# A minibinder against snake metalloproteinase inhibitor 1

The surface covered by this 86-residue minibinder consisted of an exposed, cysteine-containing strand, neighboring loops with both polar and hydrophobic side chains, and part of a helix. It belonged to metalloproteinase inhibitor 1 from Colubroidea.

Target sequence: MDTTKSHGFFLATFLVLMFLGELTEACKCKQITLKDACCTHDFVMRTQFTGVKQDPASPSYMNINIFSIQPVQVFKGPKLVKNARVLYSPESQSHCGYLHRGRLIGEEYLISGSVVENRLQIKLCDFARRWDKVSDKQKVDLKSVVDKNCSTICAKL

Starting binder: QPKGLGVLSSLTKEEIKSFLDDIEELIDSPPYQAVEAEDVFAWKKKSGDISVVGPDPDDPDVYVFTRYTKEQAREVIAYYKELLSQ

A model of the two together, with the target as the first chain:
């Protein structure tokens, strides 16, 4: 631990030398666990991503990304989730917009988020994990709550 | 220290070298994708800019973003690789 930390300090001095003023943004959000997402978020689902574009109807003060999706299974959410074909997210990093880790196309993801004005929204700290990285135990638990709003996962909070 | 530098300090030398190689490939890849090392990742924006992202070491619930153009990212990568070769 300590020996690896000393190597990182040299990188810190390098970035100081390159302080030519590129914008740095920050956002505050707490990464959520699958259990807490099932209990508190508006939707939890397994989905494919099929693309992304900027929303041409974005307000002038904040660009919006539209991610195209193909839901595979819904574990929590109102009826509209099963038929959803898009997710909305702020592009702005200061609003903790969703950043997709890995390849956008060709994989399935377990994701959570909010329903805002009948739209699905996902942000940086909402749950997102490639389906093949979800544990076998989590997959078994999720199978038991397909179309049951995560009921058995939340029973022991 | 700039907050973006703090996120890189959590990585080993080997992790940093691998991450820099991955960012170099990312520069020429399609946007809206990321490469990662532990809890730090680099994300390619629609503009082609690279955003290096990770938790603030002083407050892990805060994510800090540093933006680089493609040209700036290449310069920073080259400089870091030179430093790490010593």
């Amino acid at each position: 631990m300590d020996t690896t930390k000393s190597h990182g300090f040299f990188l810190a001095t390098f970035l100081v030398l390159m302080f030519l003023g590129e914008l740095t943004e920050a956002c505050k959000c707490k990464q959520i666990t699958l259990k807490d997402a099932c209990c508190t978020h508006d939707f939890v689902m397994r989905t494919q991503f099929t693309g992304v574009k900027q929303d041409p109807a974005s307000p002038s003060y904040m660009n919006i990304n539209i991610f195209s999706i193909q839901p595979v299974q819904v574990f929590k959410g109102p009826k509209l989730v099963k038929n959803a074909r898009v997710l909305y997210s702020p592009e702005s990093q200061s609003h903790c917009g969703y950043l997709h880790r890995g390849r956008l196309i060709g994989e399935e993801y377990l994701i959570s988020g909010s329903v805002v004005e009948n739209r699905l929204q996902i942000k940086l700290c909402d749950f997102a994990r490639r389906w093949d990285k979800v544990s076998d135990k989590q997959k078994v638990d999720l199978k038991s709550v397909v179309d049951k709003n995560c009921s058995t996962i939340c029973a022991k909070l | 220290q700039p907050k973006g530098l703090g996120v890189l300090s959590s990585l080993t030398k080997e992790e940093i070298k691998s991450f820099l190689d991955d960012i170099e490939e990312l520069i020429d890849s399609p946007p809206y994708q990321a490469v990662e090392a532990e809890d730090v990742f680099a994300w390619k924006k629609k503009s082609g800019d690279i955003s290096v992202v990770g938790p603030d070491p002083d407050d892990p619930d805060v994510y800090v973003f540093t933006r680089y153009t493609k040209e700036q990212a290449r310069e920073v990568i080259a400089y870091y690789k030179e430093l790490l070769s010593q």

Nothing was measured in the lab: all structures and outcomes here were computed. Each round mutated the running best, beginning with the starting binder, and was judged against it.

## The paired strands

Round 1 tried Tyr63Ile in the binder's fourth strand, where tyrosine made a backbone hydrogen bond with target Cys27 and rested against Cys29, Leu124 and Cys125. Per the model, binding moved upward, and the mutation was kept.

Ile63 still touched target Leu124 and Cys125 and added Gln31, but its backbone now paired with Cys29. As the pose shifted, binder Asp61 paired with target Gln31, binder Asp56 formed a salt bridge with target Lys28, and binder Glu38 made a backbone hydrogen bond to target Arg101. Isoleucine suits strands, and the new register may have explained the gain.

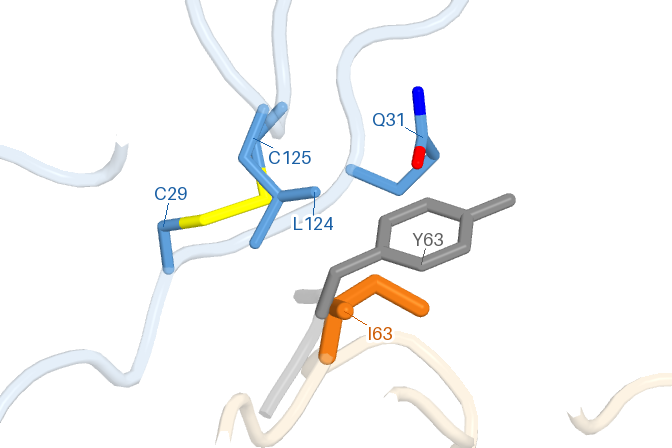
Tyr63Ile by target Cys29, Gln31, Leu124 and Cys125, with the old binder laid onto the new pose, the old side chain gray, the new one orange and target residues blue. The close-ups each come from a single predicted structure, whose polar contacts are dashed; the description keeps to bonds found in a majority of the models.

## The second strand and its surroundings

Round 2 combined Glu36Lys + Phe41Val. Binder Glu36 had formed a salt bridge with target Arg101, while Phe41 lay against target Leu99 and Arg101. Predicted binding deteriorated sharply versus the running best, and the pair was dropped. The model could not place this variant reliably. Charge repulsion and loss of the ring were both plausible causes, but their effects could not be separated.

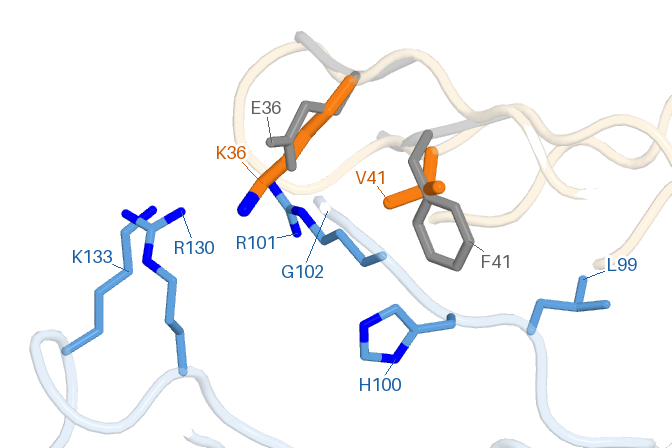
Glu36Lys + Phe41Val laid onto the earlier pose, near target Leu99, His100, Arg101 and Arg130.

Round 3 tested Lys46Thr, at a binder loop residue that leaned on target Gln54. With threonine there, engagement was expected to be impaired, so lysine stayed. Thr46 hydrogen-bonded to target Gln54 and Glu91, and binder Arg67 gained contact with target Gln93. These added contacts did not explain the decline.

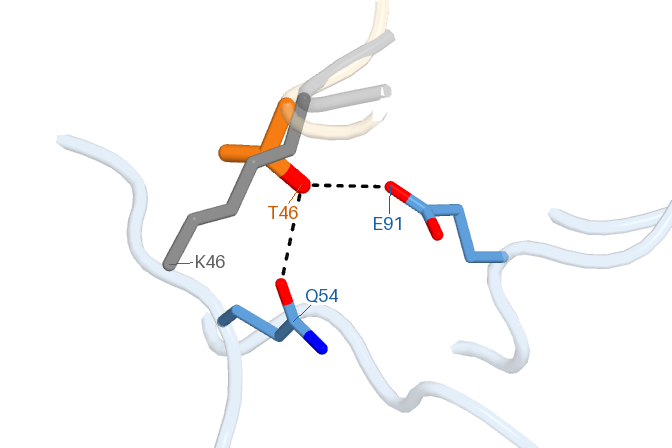
Lys46Thr beside target Gln54 and Glu91.

Round 4 introduced Asp39Ile in a binder loop, where aspartate only grazed target Arg101. Our calculations indicated that this disfavored complex formation, and it was set aside. Ile39 found no stable partner, although binder Tyr68 reached target Thr24. The swap may have left a hydrophobic group exposed while removing a helpful negative charge near the arginine.

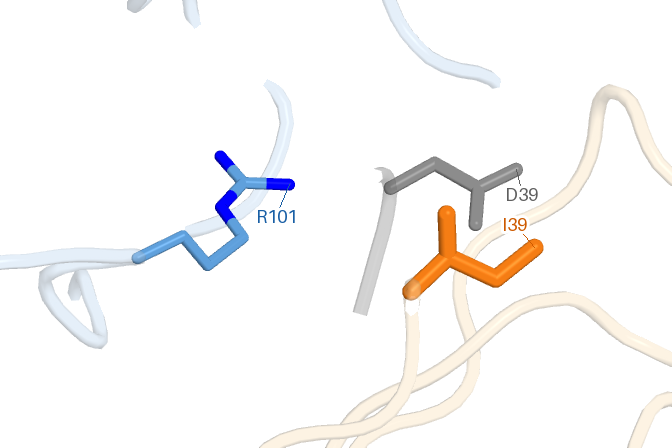
Asp39Ile near target Arg101.

Round 5 paired Lys3Gly + Lys45His. Binder Lys3 had brushed target Gly21, Thr24 and Glu25, and Lys45, in the binder's second strand, had touched target Glu91. In the model, binding rose far above the running best, and both mutations were carried forward.

Gly3 made only glancing contact with target Leu17, as did His45 with target Glu91 and Leu99. In the binder's third helix, however, Gln72 now met target Leu20, and Tyr79 met target Thr13 and Leu17. Better packing between the helices may have contributed, though neither mutation could be credited alone.

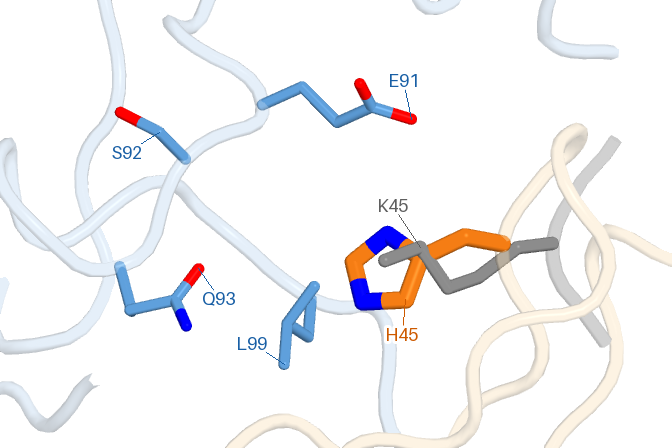
Lys45His among target Glu91, Ser92, Gln93 and Leu99.

## Around target Leu99 and Arg101

Round 6 made Phe65Ala in the binder's fourth strand. The phenylalanine had paired through its backbone with target Cys27 and contacted Cys27, Gln93, Leu99 and Leu124. Computed binding improved, and this became the running best.

Ala65 retained the backbone bond and the contact with target Gln93. Binder Ser51 and Val53 settled against target Leu99, and binder His45 hydrogen-bonded to target Glu91. The bulky ring had perhaps been holding these neighbors away from the target.

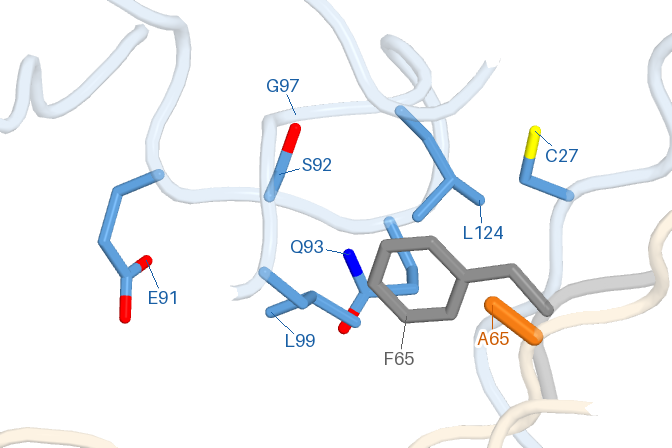
Phe65Ala with target Cys27, Glu91, Gln93, Leu99 and Leu124.

Round 7 tried Phe41Glu, replacing a second-strand ring that lay across target Leu99, His100 and Arg101. With glutamate, the binder was predicted to engage less well, and the mutation was not kept. Glu41 formed a salt bridge with target Arg101 and a hydrogen bond to the Gly102 backbone, but binder Glu36 and Glu38 lost their bonds to that arginine. The new bridge apparently just replaced an existing one, at the cost of the ring's wider packing.

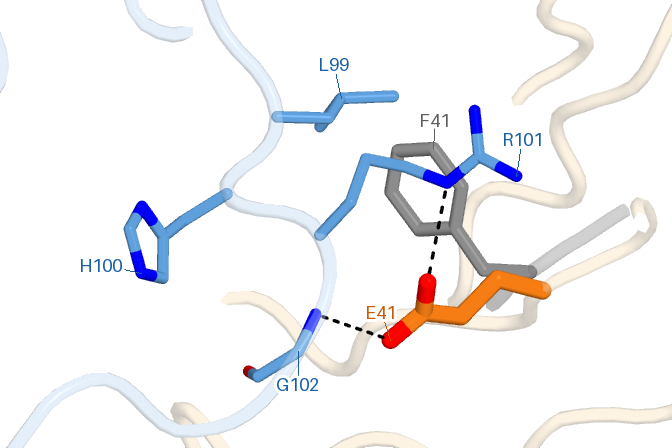
Phe41Glu against target Leu99, His100, Arg101 and Gly102.

Round 8 replaced the same ring with an aliphatic side chain, Phe41Ile. The calculations showed complex formation becoming less favorable, so phenylalanine remained. Ile41 reached target Leu99 and Arg101 but not His100. Binder Glu36 and Glu38 again lost their bonds to target Arg101, with Glu36 turning to the target's Gly102 backbone. Hydrophobicity alone seemed insufficient without a broad, flat face.

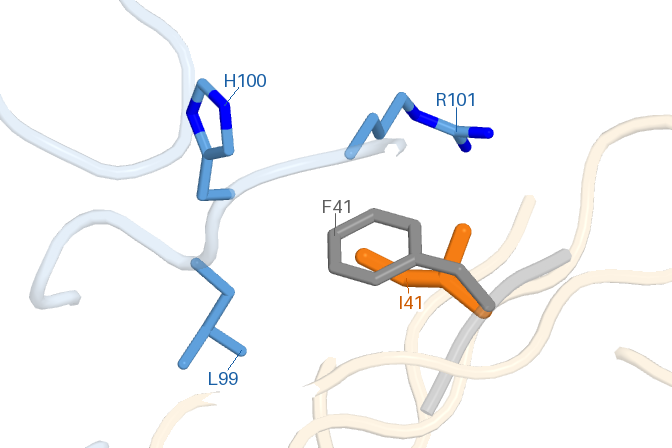
Phe41Ile next to target Leu99, His100 and Arg101.

## The helix contact

Round 9 tested Tyr79Ile in the binder's third helix, where tyrosine sat against target Leu17. Modelled binding moved neither clearly up nor down, and the running best stood. Ile79 touched target Val16 instead, and binder Thr66 picked up target Thr24. This hydrophobic stretch of the target appeared to accept either side chain.

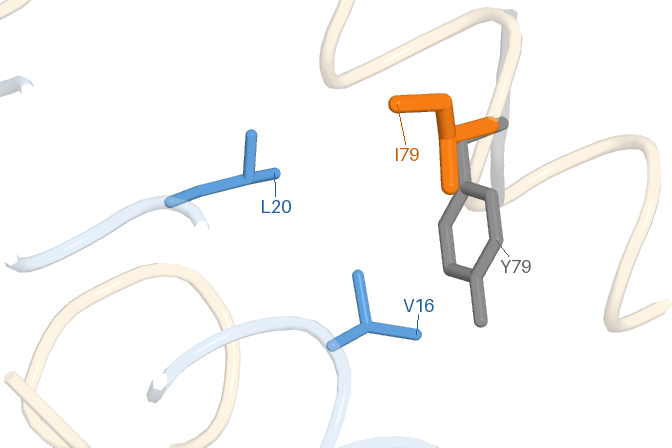
Tyr79Ile near target Val16 and Leu20, with the old binder laid onto the new pose.

## The sheet facing the target's loops

Round 10 made Phe41Ala, removing the ring that covered target Leu99, His100 and Arg101. Predicted binding fell steeply, and the variant was discarded. Ala41 hardly reached target His100 and Arg101, and the pose shifted. Binder Trp43 found new contacts with target Val52, Asn65 and the His100 backbone, but binder Glu36 and Glu38 let go of target Arg101, as did His45 of target Glu91. A methyl group was probably too small to support this loop.

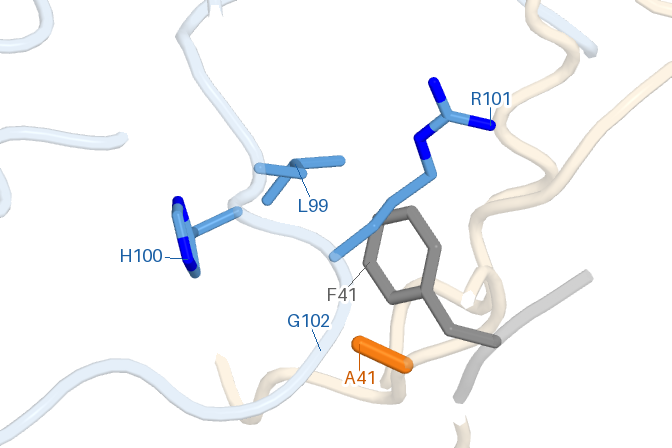
Phe41Ala facing target Leu99, His100, Arg101 and Gly102.

Round 11 tried Phe41Pro over the same target patch. With proline, engagement was expected to be severely impaired, and Phe41 stayed. Pro41 only skimmed target Arg101, and the binder shifted, losing its Glu36 and Glu38 bonds to that arginine and its Arg67 bond to the target's Glu91 backbone. Besides offering little surface, proline lacks a backbone NH and may have distorted the strand.

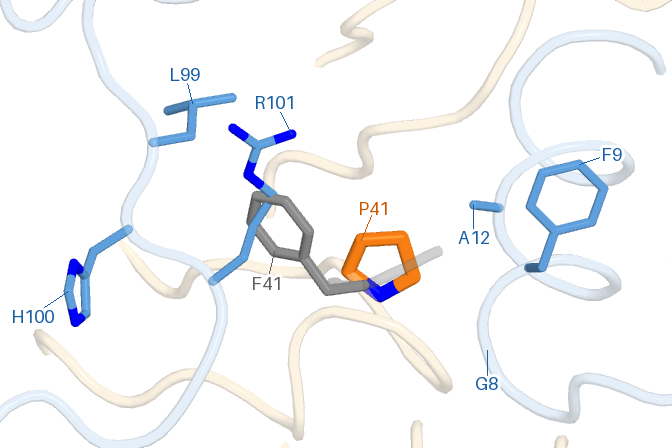
Proline replacing binder Phe41, with target Phe9, Ala12, Leu99, His100 and Arg101.

Round 12 introduced Trp43Tyr further along that strand, where tryptophan contacted target Phe67, Leu99 and His100. Our calculations put the mutation at roughly neutral for complex formation, and it was not adopted. Tyr43 kept target Leu99 and His100 but lost Phe67. Some packing elsewhere disappeared, while binder Glu36 gained packing against target Arg101. A smaller aromatic ring seemed adequate here.

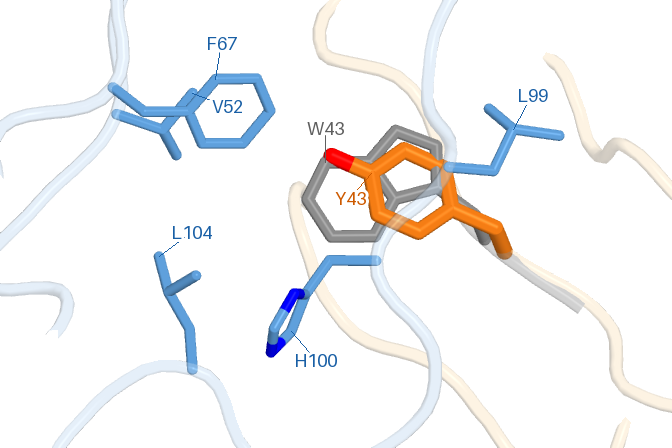
Trp43Tyr among target Val52, Phe67, Leu99, His100 and Leu104.

Round 13 tested Ser51Thr in the binder's third strand. Serine had hydrogen-bonded to target Gln93 and touched Leu99. According to the model, binding moved downward, so serine was retained. Thr51 still touched target Leu99 but lost the hydrogen bond. Binder His45 also lost its bond to target Glu91, while Val53 and Ile63 came away from target Leu99 and Leu124, respectively. Even an extra methyl group may have crowded this spot.

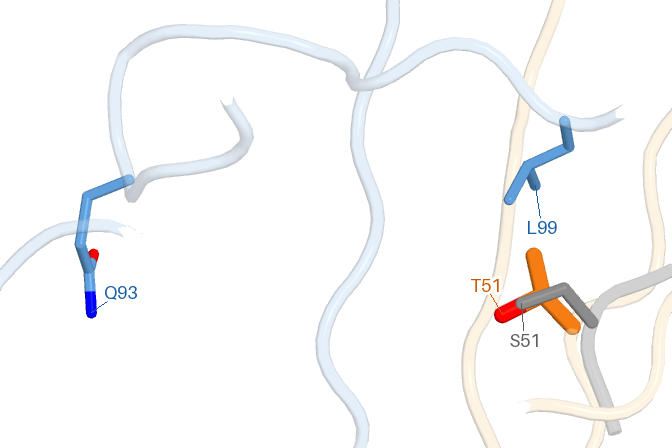
Ser51Thr beside target Gln93 and Leu99.

## The third and fourth strands

Round 14 made Arg67Asn. This fourth-strand arginine had paired with the backbone of target Glu25, formed salt bridges with Glu25 and Glu91, bonded to the Glu91 backbone and touched Gln93. Predicted binding held about steady, leaving the running best unchanged. Asn67 kept only the backbone pairing, and binder His45 lost its bond to target Glu91. The salt bridges apparently added little net benefit, perhaps because charged groups give up water to form them.

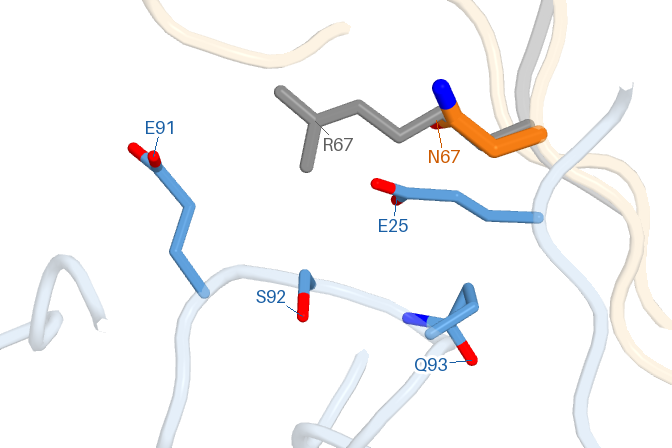
Arg67Asn with target Glu25, Glu91, Ser92 and Gln93.

Round 15 combined Pro2Lys + Ile63Phe. Binder Pro2 had rested on target Phe14, and Ile63 on target Gln31, Leu124 and Cys125. With both mutations, engagement was expected to be roughly preserved, and neither was carried forward.

Lys2 made no lasting contact, while Phe63 retained target Gln31, Cys125 and the Cys29 backbone pairing but lost Leu124. Binder Glu36 gained a salt bridge with target Arg130. A ring thus seemed compatible with this register, although the two mutations could have offset each other.

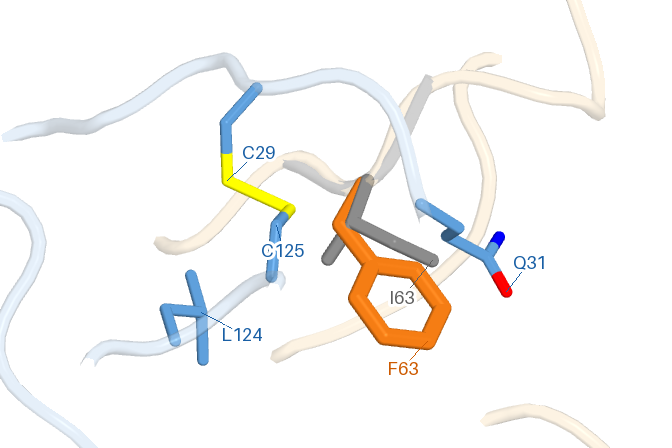
Ile63Phe by target Cys29, Gln31, Leu124 and Cys125.

Round 16 tried Ser51Tyr, at the serine that met target Gln93 and Leu99. The calculations indicated that it disfavored the complex, and it was dropped. Tyr51 contacted target Asn63 and Leu99 but made no bond to Gln93. Binder His45 turned from target Glu91 toward Met62 and Asn63, and binder Val53 and Ile63 lost the same packing as with threonine. Together, the two substitutions suggested a site suited to a small hydrogen-bonding residue.

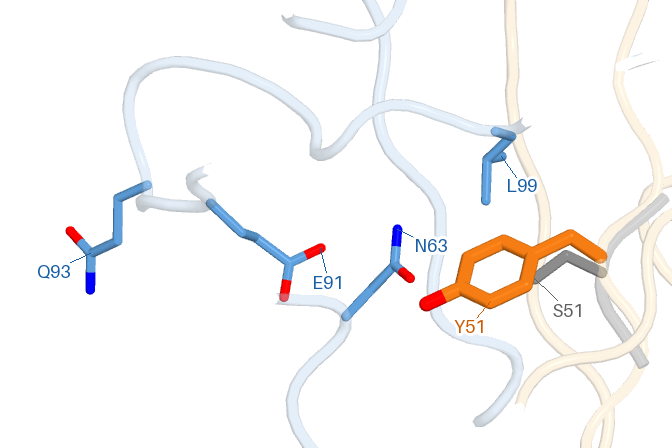
Ser51Tyr among target Asn63, Glu91, Gln93 and Leu99.

Round 17 tested Val62Glu, where the binder's fourth-strand valine lay against target Lys28. Per the model, binding stayed about level, and valine was kept. Glu62 touched target Lys28 and Cys29 without forming a salt bridge, while binder Ile63 lost target Leu124. Simply placing opposite charges close together seemed to bring no advantage.

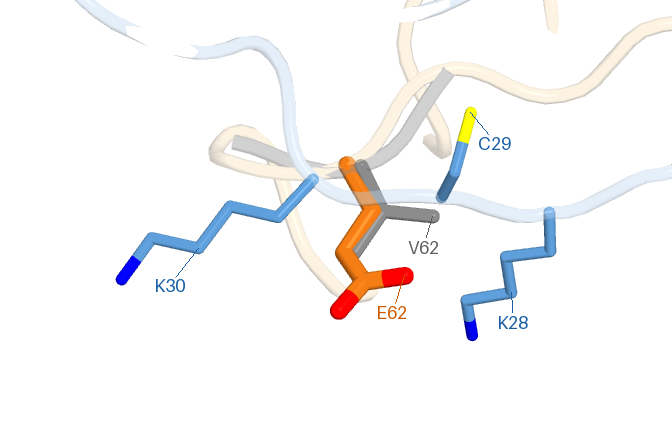
Val62Glu alongside target Lys28, Cys29 and Lys30.

## The whole interface

The overall best was the round 6 design, carrying Lys3Gly + Lys45His + Tyr63Ile + Phe65Ala. Its predicted binding was far better than the start's, and its interface was modelled with confidence.

Final binder: QPGGLGVLSSLTKEEIKSFLDDIEELIDSPPYQAVEAEDVFAWKHKSGDISVVGPDPDDPDVIVATRYTKEQAREVIAYYKELLSQ

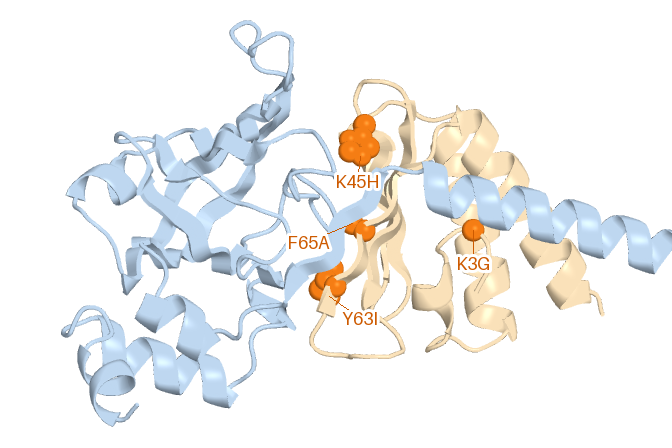
The final complex, with the target pale blue, the binder pale orange and side chains that differ from the start shown as orange spheres.

The predictions favored a binder that paired its backbone with the target's exposed strand, with binder positions 61, 63, 65 and 67 facing target Gln31, Cys29, Cys27 and Glu25. Isoleucine was preferred to tyrosine at 63, and alanine to phenylalanine at 65. Binder Gly3 and His45 were strongly favored, though only tested together.

Over target Leu99, His100 and Arg101, the model favored phenylalanine at binder position 41 above every alternative tried, with Glu36 and the Glu38 backbone holding the arginine. It also preferred a small serine at binder position 51, lysine at 46 and aspartate at 39. There was more freedom at 43, where either aromatic residue served, and at 62, 67 and 79.

The changes to avoid, by these predictions, were removing the ring at 41, especially for alanine or proline, adding bulk at 51, and putting isoleucine at 39 or threonine at 46. A new hydrogen bond or salt bridge was not enough to justify a mutation, particularly when the neighbors lost theirs.